Substitutions in a minibinder against a Streptomyces carrier domain-containing protein

The target was a carrier domain-containing protein from Streptomyces.

Target sequence: MDARDSGVNRAQKQPSDADRLVVVITDAWEQVLGHHDFGLDDWFFDVGGDSLQLIRVHAILSRELPSWNITISDLYTYPSINDLIPVLSKEPEDGSAEEASAHAPA

Starting minibinder sequence: SQRERDLAFLRFIRDAIRKTIRKIIDVLRNHGGGDPERLRELLSELEYAIELFIENLEKFIARAAQ

Here is the predicted structure of the unmutated complex.
């Protein structure tokens, strides 16, 4: 889409990262599951997904969202879209999760 | 515990690998001539799943070494 490449228009409102992630992840689920009869709080495995299909979703998201470093472990641990989005929104340089878990004084 | 979650996750990926192998065998058995495009897709998925398994096994081993 040509109008999107107006990078100098950064003052324009843009969709939040969460809004973009919802769109891309929903599309990936729909592509893999073959239907769109699911909501943002449904578990992938409750709406017809299985382990192979989750790996297919991971392949799509790795291609579409390479800068988010989405892991198959993320998708497995957070099996609904609403559970996944906050985890991905923290990933790009968010040290708070690491401070909470990795460097407890011990 | 984190170790138990890591092991469950490795088994989850292993199960995906087993399912892909079964689908490949089914394609090879139930043709008439096998759908070469379907077979290529399944082989690509198998390679991808194996790569994920190895990566996460290496992470598991690295955590166990700490």

All structures and effects on binding described here were computed predictions, not measurements.

With K19R+T20A present, the binder's predicted hold on the target tightened greatly. On the binder's first helix, K19 had only grazed target D50 and S51, whereas R19 formed a salt bridge to D50, hydrogen-bonded to S51 and lay against target L52. A20 fitted against that leucine more closely than T20 had, and binder D15 gained a hydrogen bond to target S51. Arginine's reach and alanine's small size plausibly suited this patch, though their effects were not separated. This variant became the working design.

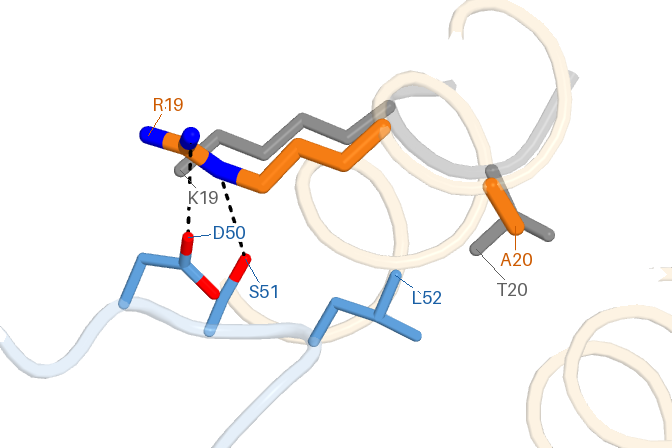
K19R+T20A beside target D50, S51 and L52, with old side chains gray, new ones orange and target residues blue. The close-ups each come from a single predicted structure, whose polar contacts are dashed; a bond that most other predictions lack is treated as absent in the text.

Relative to the working design, F9L+H31Y made a far poorer predicted binder. F9, on the first helix, had rested against target I72, S73 and Y76, while binder H31 sat in a loop without lasting target contact. The variant could not be placed reliably on the target, so contacts did not reveal which substitution was responsible.

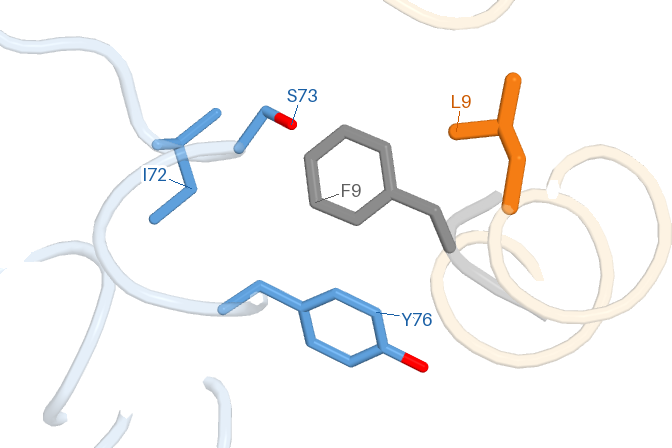
F9L overlaid on the earlier pose, near target I72, S73 and Y76.

The binder was next modified through I13E+E45Q, and its computed affinity fell steeply. Binder I13 had made no persistent target contact, but E45, on the second helix, had formed a salt bridge with target R56. No dependable pose emerged. Glutamine lacks the charge for that bridge, and glutamate at position 13 may have disturbed the binder's own hydrophobic packing.

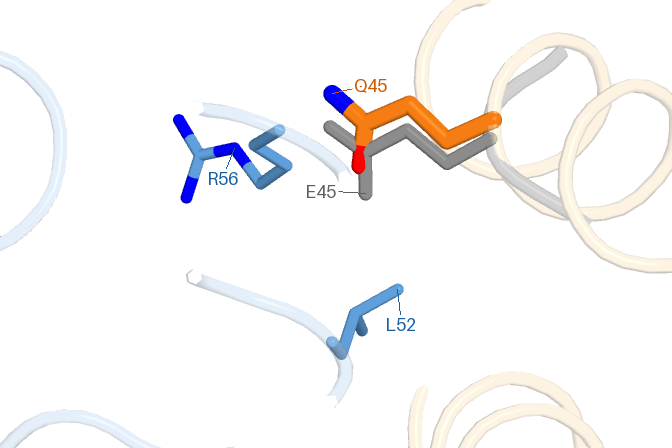
E45Q overlaid on the earlier pose, near target L52 and R56.

With D15N+A16R+N56Q, the modelled hold loosened greatly. Binder D15 and the backbone of A16 had hydrogen-bonded to target S51, with A16 also tucked against target L52 and I55. On the second helix, N56 had only brushed target I72. The new placement was uncertain, but arginine may have been too large for the alanine's space.

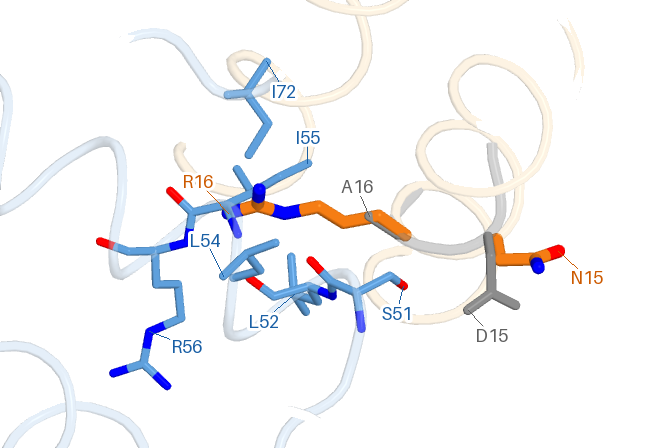
D15N+A16R overlaid on the earlier pose, near target S51, L52, I55 and I72.

Under F9S+Y48V, predicted affinity went down sharply, and no convincing complex formed. F9 had covered target I72, S73 and Y76, while Y48, on the second helix, had lain against target I55 and A59 and hydrogen-bonded to H58. Shrinking both aromatic residues probably cost packing surface, and valine's side chain cannot hydrogen-bond.

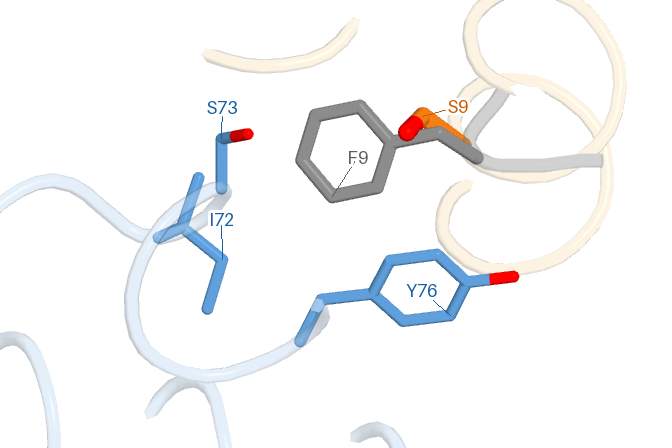
F9S overlaid on the earlier pose, near target I72, S73 and Y76.

When F9L+K23E+F60A was introduced, the predicted verdict was a large improvement. L9 kept the phenylalanine's contacts with target I72, S73 and Y76. Farther along the first helix, E23 touched target L52 less than K23 had, and position 60, on the second helix, had no stable target contact before or after. Binder D15 lost its hydrogen bond to target S51. These contacts did not explain the gain. Leucine was evidently acceptable at position 9 here, suggesting that the loss with F9L+H31Y arose from H31Y or from the different surrounding sequence. All three substitutions joined the working design.

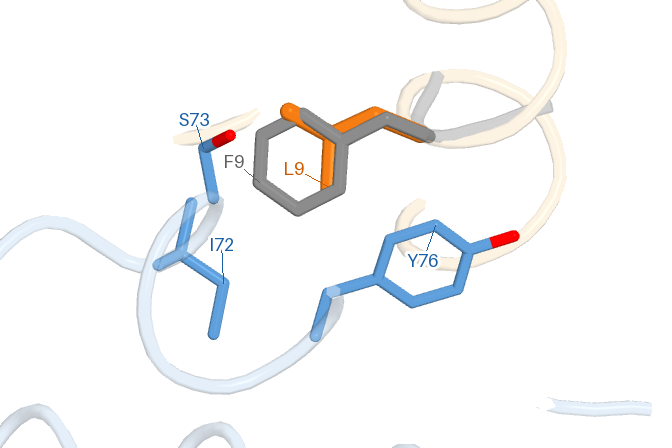
F9L near target I72, S73 and Y76, with the old binder overlaid on the new pose.

With F12Y+A49R+L52H present, the predicted hold loosened severely. F12, on the first helix, had nestled among target F45, S51, L54 and Y76. On the second helix, binder A49 and L52 had both met target I55, and the leucine also reached target I72. The variant had no trustworthy pose, perhaps because each substitution brought a polar or charged group to a mostly hydrophobic surface.

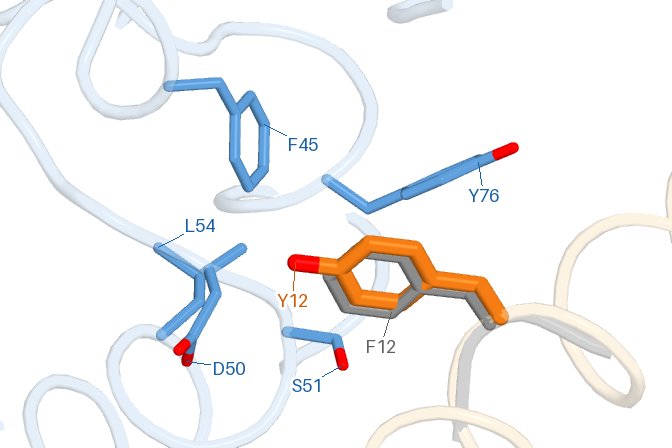
F12Y overlaid on the earlier pose, among target F45, S51, L54 and Y76.

Compared with the working design, R3E+A20S+N30R gave a much poorer binder in the prediction. Of these first-helix positions, only A20 had steadily touched the target, at its L52. Serine's hydroxyl may have suited that leucine poorly, but without a reliable pose the two charge changes could not be excluded.

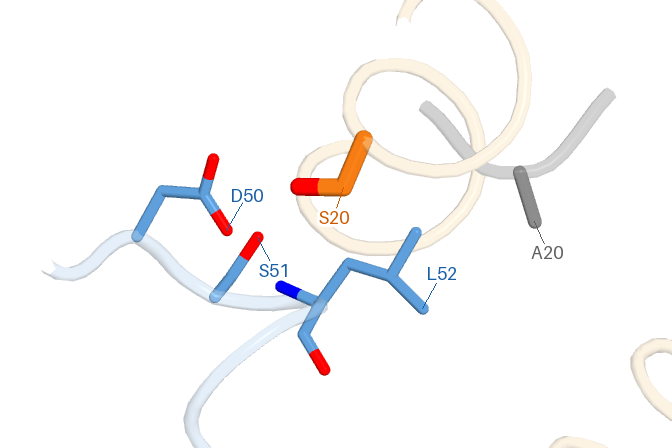
A20S overlaid on the earlier pose, near target D50, S51 and L52.

The binder was altered through I13A+A49Q, and its expected affinity dropped a long way. I13 had lightly touched target I55 and I72, and A49 had sat against I55. The binding mode became uncertain. Glutamine may have crowded target I55, or trimming I13 may have removed support between the binder's helices.

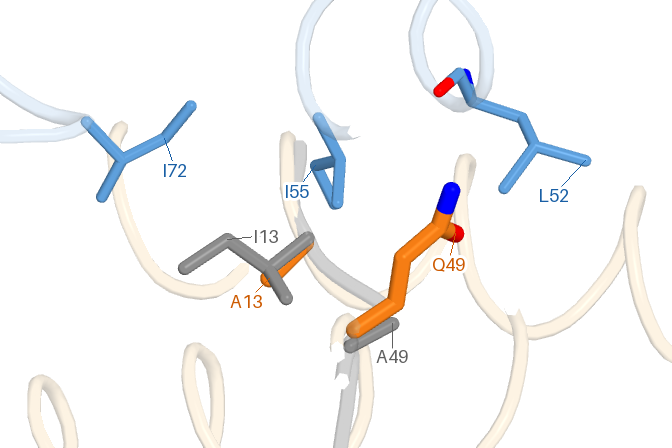
I13A+A49Q overlaid on the earlier pose, near target L52, I55 and I72.

With L9I+R19K+Y48H, the computed hold loosened. I9 kept target S73 and Y76 but lost I72. K19 still lay against target D50 and L52, but without the salt bridge, echoing the starting lysine. H48 retained the hydrogen bond to target H58 and contact with I55 and A59, yet no longer packed against H58, which binder L52 now did. The missing bridge and reduced packing at positions 9 and 48 could each have contributed.

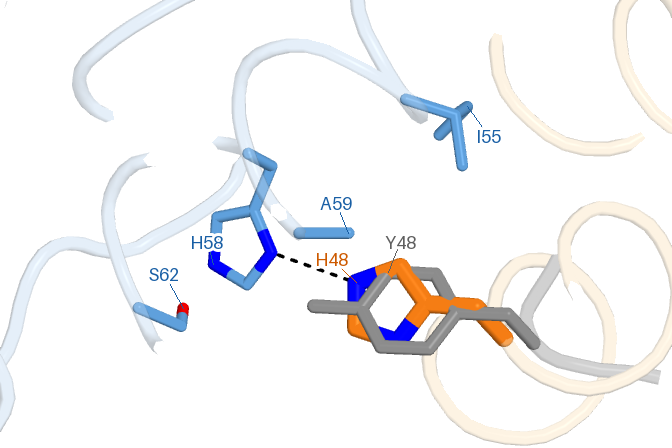
Y48H beside target I55, H58, A59 and S62.

Under F12M+Y48L, modelled affinity went down heavily, and the binder found no well-defined position. F12 had occupied the site around target F45, L54 and Y76, and Y48 had engaged target I55, H58 and A59. Both replacements were hydrophobic, suggesting that ring shape or the tyrosine's hydrogen bond mattered beyond hydrophobicity alone.

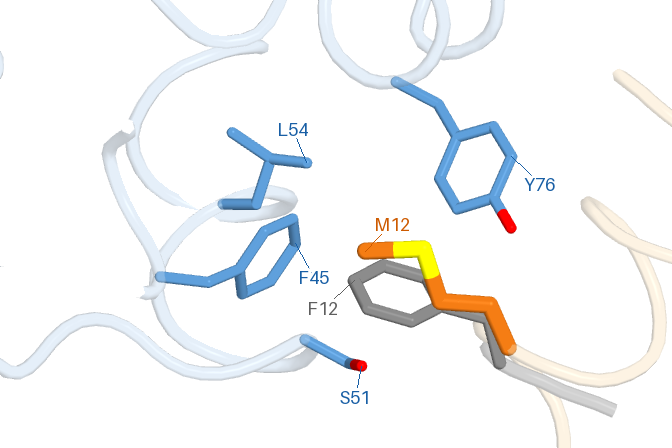
F12M among target F45, S51, L54 and Y76.

When F12E+A16V+E45R was introduced, the prediction was severe impairment. No reliable pose remained, but the old contacts suggested several causes. E12 brought a charge to the phenylalanine's hydrophobic site, V16 added bulk against target S51 and L52, and R45 set a positive charge opposite target R56, where there had been a salt bridge.

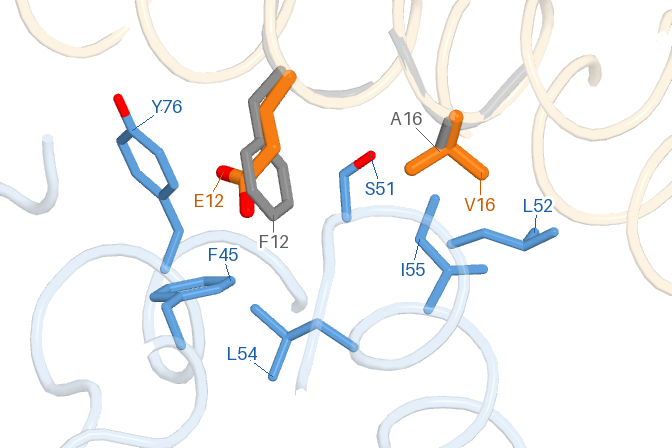
F12E+A16V overlaid on the earlier pose, near target F45, S51, L52, L54 and Y76.

With I13A+N56D in place, the expected hold became far looser. The faint contacts of I13 with target I55 and I72, and of N56 with I72, disappeared. Binder F12 picked up both isoleucines, but L9 lost target I72, and A16 lost target L52 and its backbone hydrogen bond to target S51. Both variants containing I13A had now fared badly, consistent with a supporting role for I13, although neither isolated it.

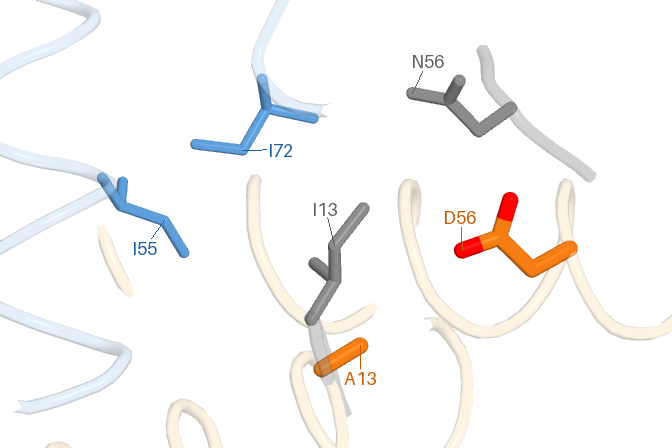
I13A+N56D near target I55 and I72.

Against the working design, L9F+A20I+L52I made a much weaker predicted binder. F9 touched the same target residues as L9, and I20 still met target L52. Binder I52 kept target I72 but lost I55. Isoleucine's branching near the backbone may have fitted poorly at position 52 or 20, though the contacts only partly explained so large a drop.

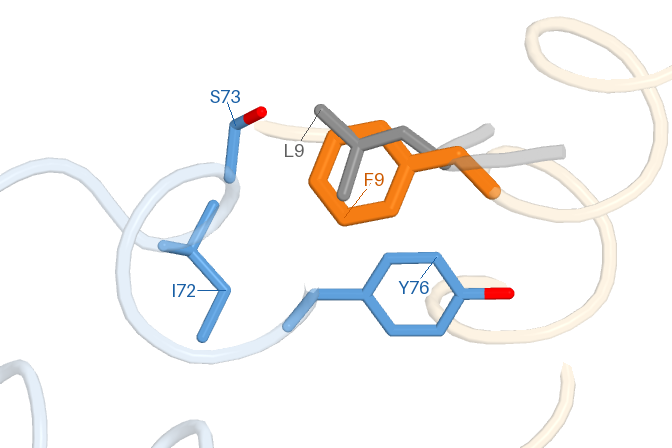
L9F beside target I72, S73 and Y76.

The binder was changed through F12L+I13Y, and its computed affinity fell sharply. L12 retained target S51, L54 and Y76 but did not reach F45, while Y13 pressed against target I55 and I72, which I13 had only skimmed. Binder L9 lost target I72, Y48 lost target A59, and A16 lost its backbone hydrogen bond to target S51. A smaller residue beside a larger one may have shifted how the helices sat.

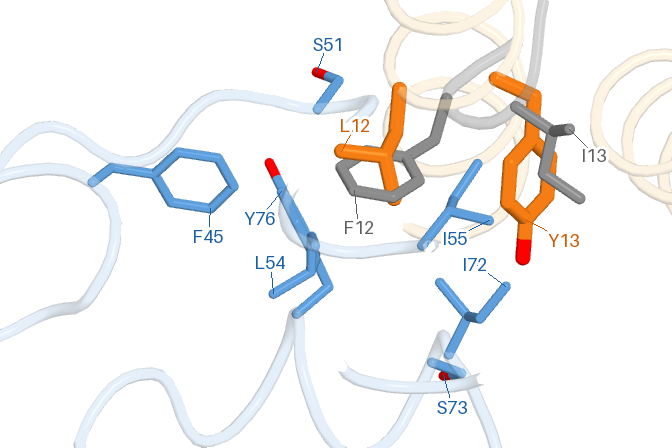
F12L+I13Y among target F45, S51, L54, I55, I72 and Y76.

With I25T+N-terminal and interface residues otherwise unaltered apart from H31N, that is, I25T+H31N, the predicted hold tightened. Neither position 25, on the first helix, nor position 31, in the loop, touched the target consistently before or after, and binder L9 lost contact with target I72. The contacts therefore did not account for the improvement. Both substitutions were carried forward.

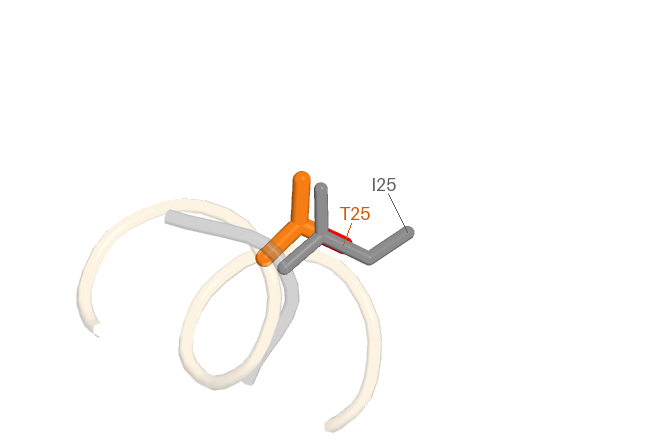
I25T with the old binder overlaid on the new pose and no target residue close enough to draw.

The best design overall carried F9L+K19R+T20A+K23E+I25T+H31N+F60A. It was predicted to bind far better than the start, through a confidently modelled interface.

Final sequence: SQRERDLALLRFIRDAIRRAIREITDVLRNNGGGDPERLRELLSELEYAIELFIENLEKAIARAAQ

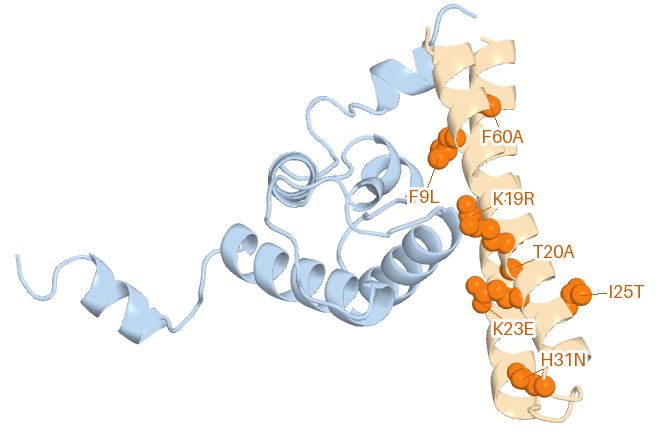
The final complex, with the target pale blue, the binder pale orange and side chains that differ from the start as orange spheres.

For this target, the predictions favored a hydrophobic center with polar contacts around it. On the binder's first helix, that meant phenylalanine at 12 against target F45, L54 and Y76, leucine at 9 against target S73 and Y76, and small alanines at 16 and 20 beside target L52. Arginine at 19 supplied a salt bridge to target D50 that lysine did not, and joined D15 and the backbone of A16 in hydrogen-bonding to target S51. On the second helix, tyrosine at 48 covered target I55, H58 and A59 and hydrogen-bonded to the histidine, while leucine at 52 spanned target I55 and I72. Glutamates at binder positions 23 and 45 both paired with target R56 in the final model.

The predictions disfavored variants that replaced binder F12, I13, Y48 or L52, enlarged the alanines at 16, 20 or 49, or removed the negative charge at 45. Because substitutions always came in groups, these preferences were inferences. Together they argued for keeping the aromatic anchors, leaving close approaches small, and placing charges opposite target D50 and R56, away from the hydrophobic center.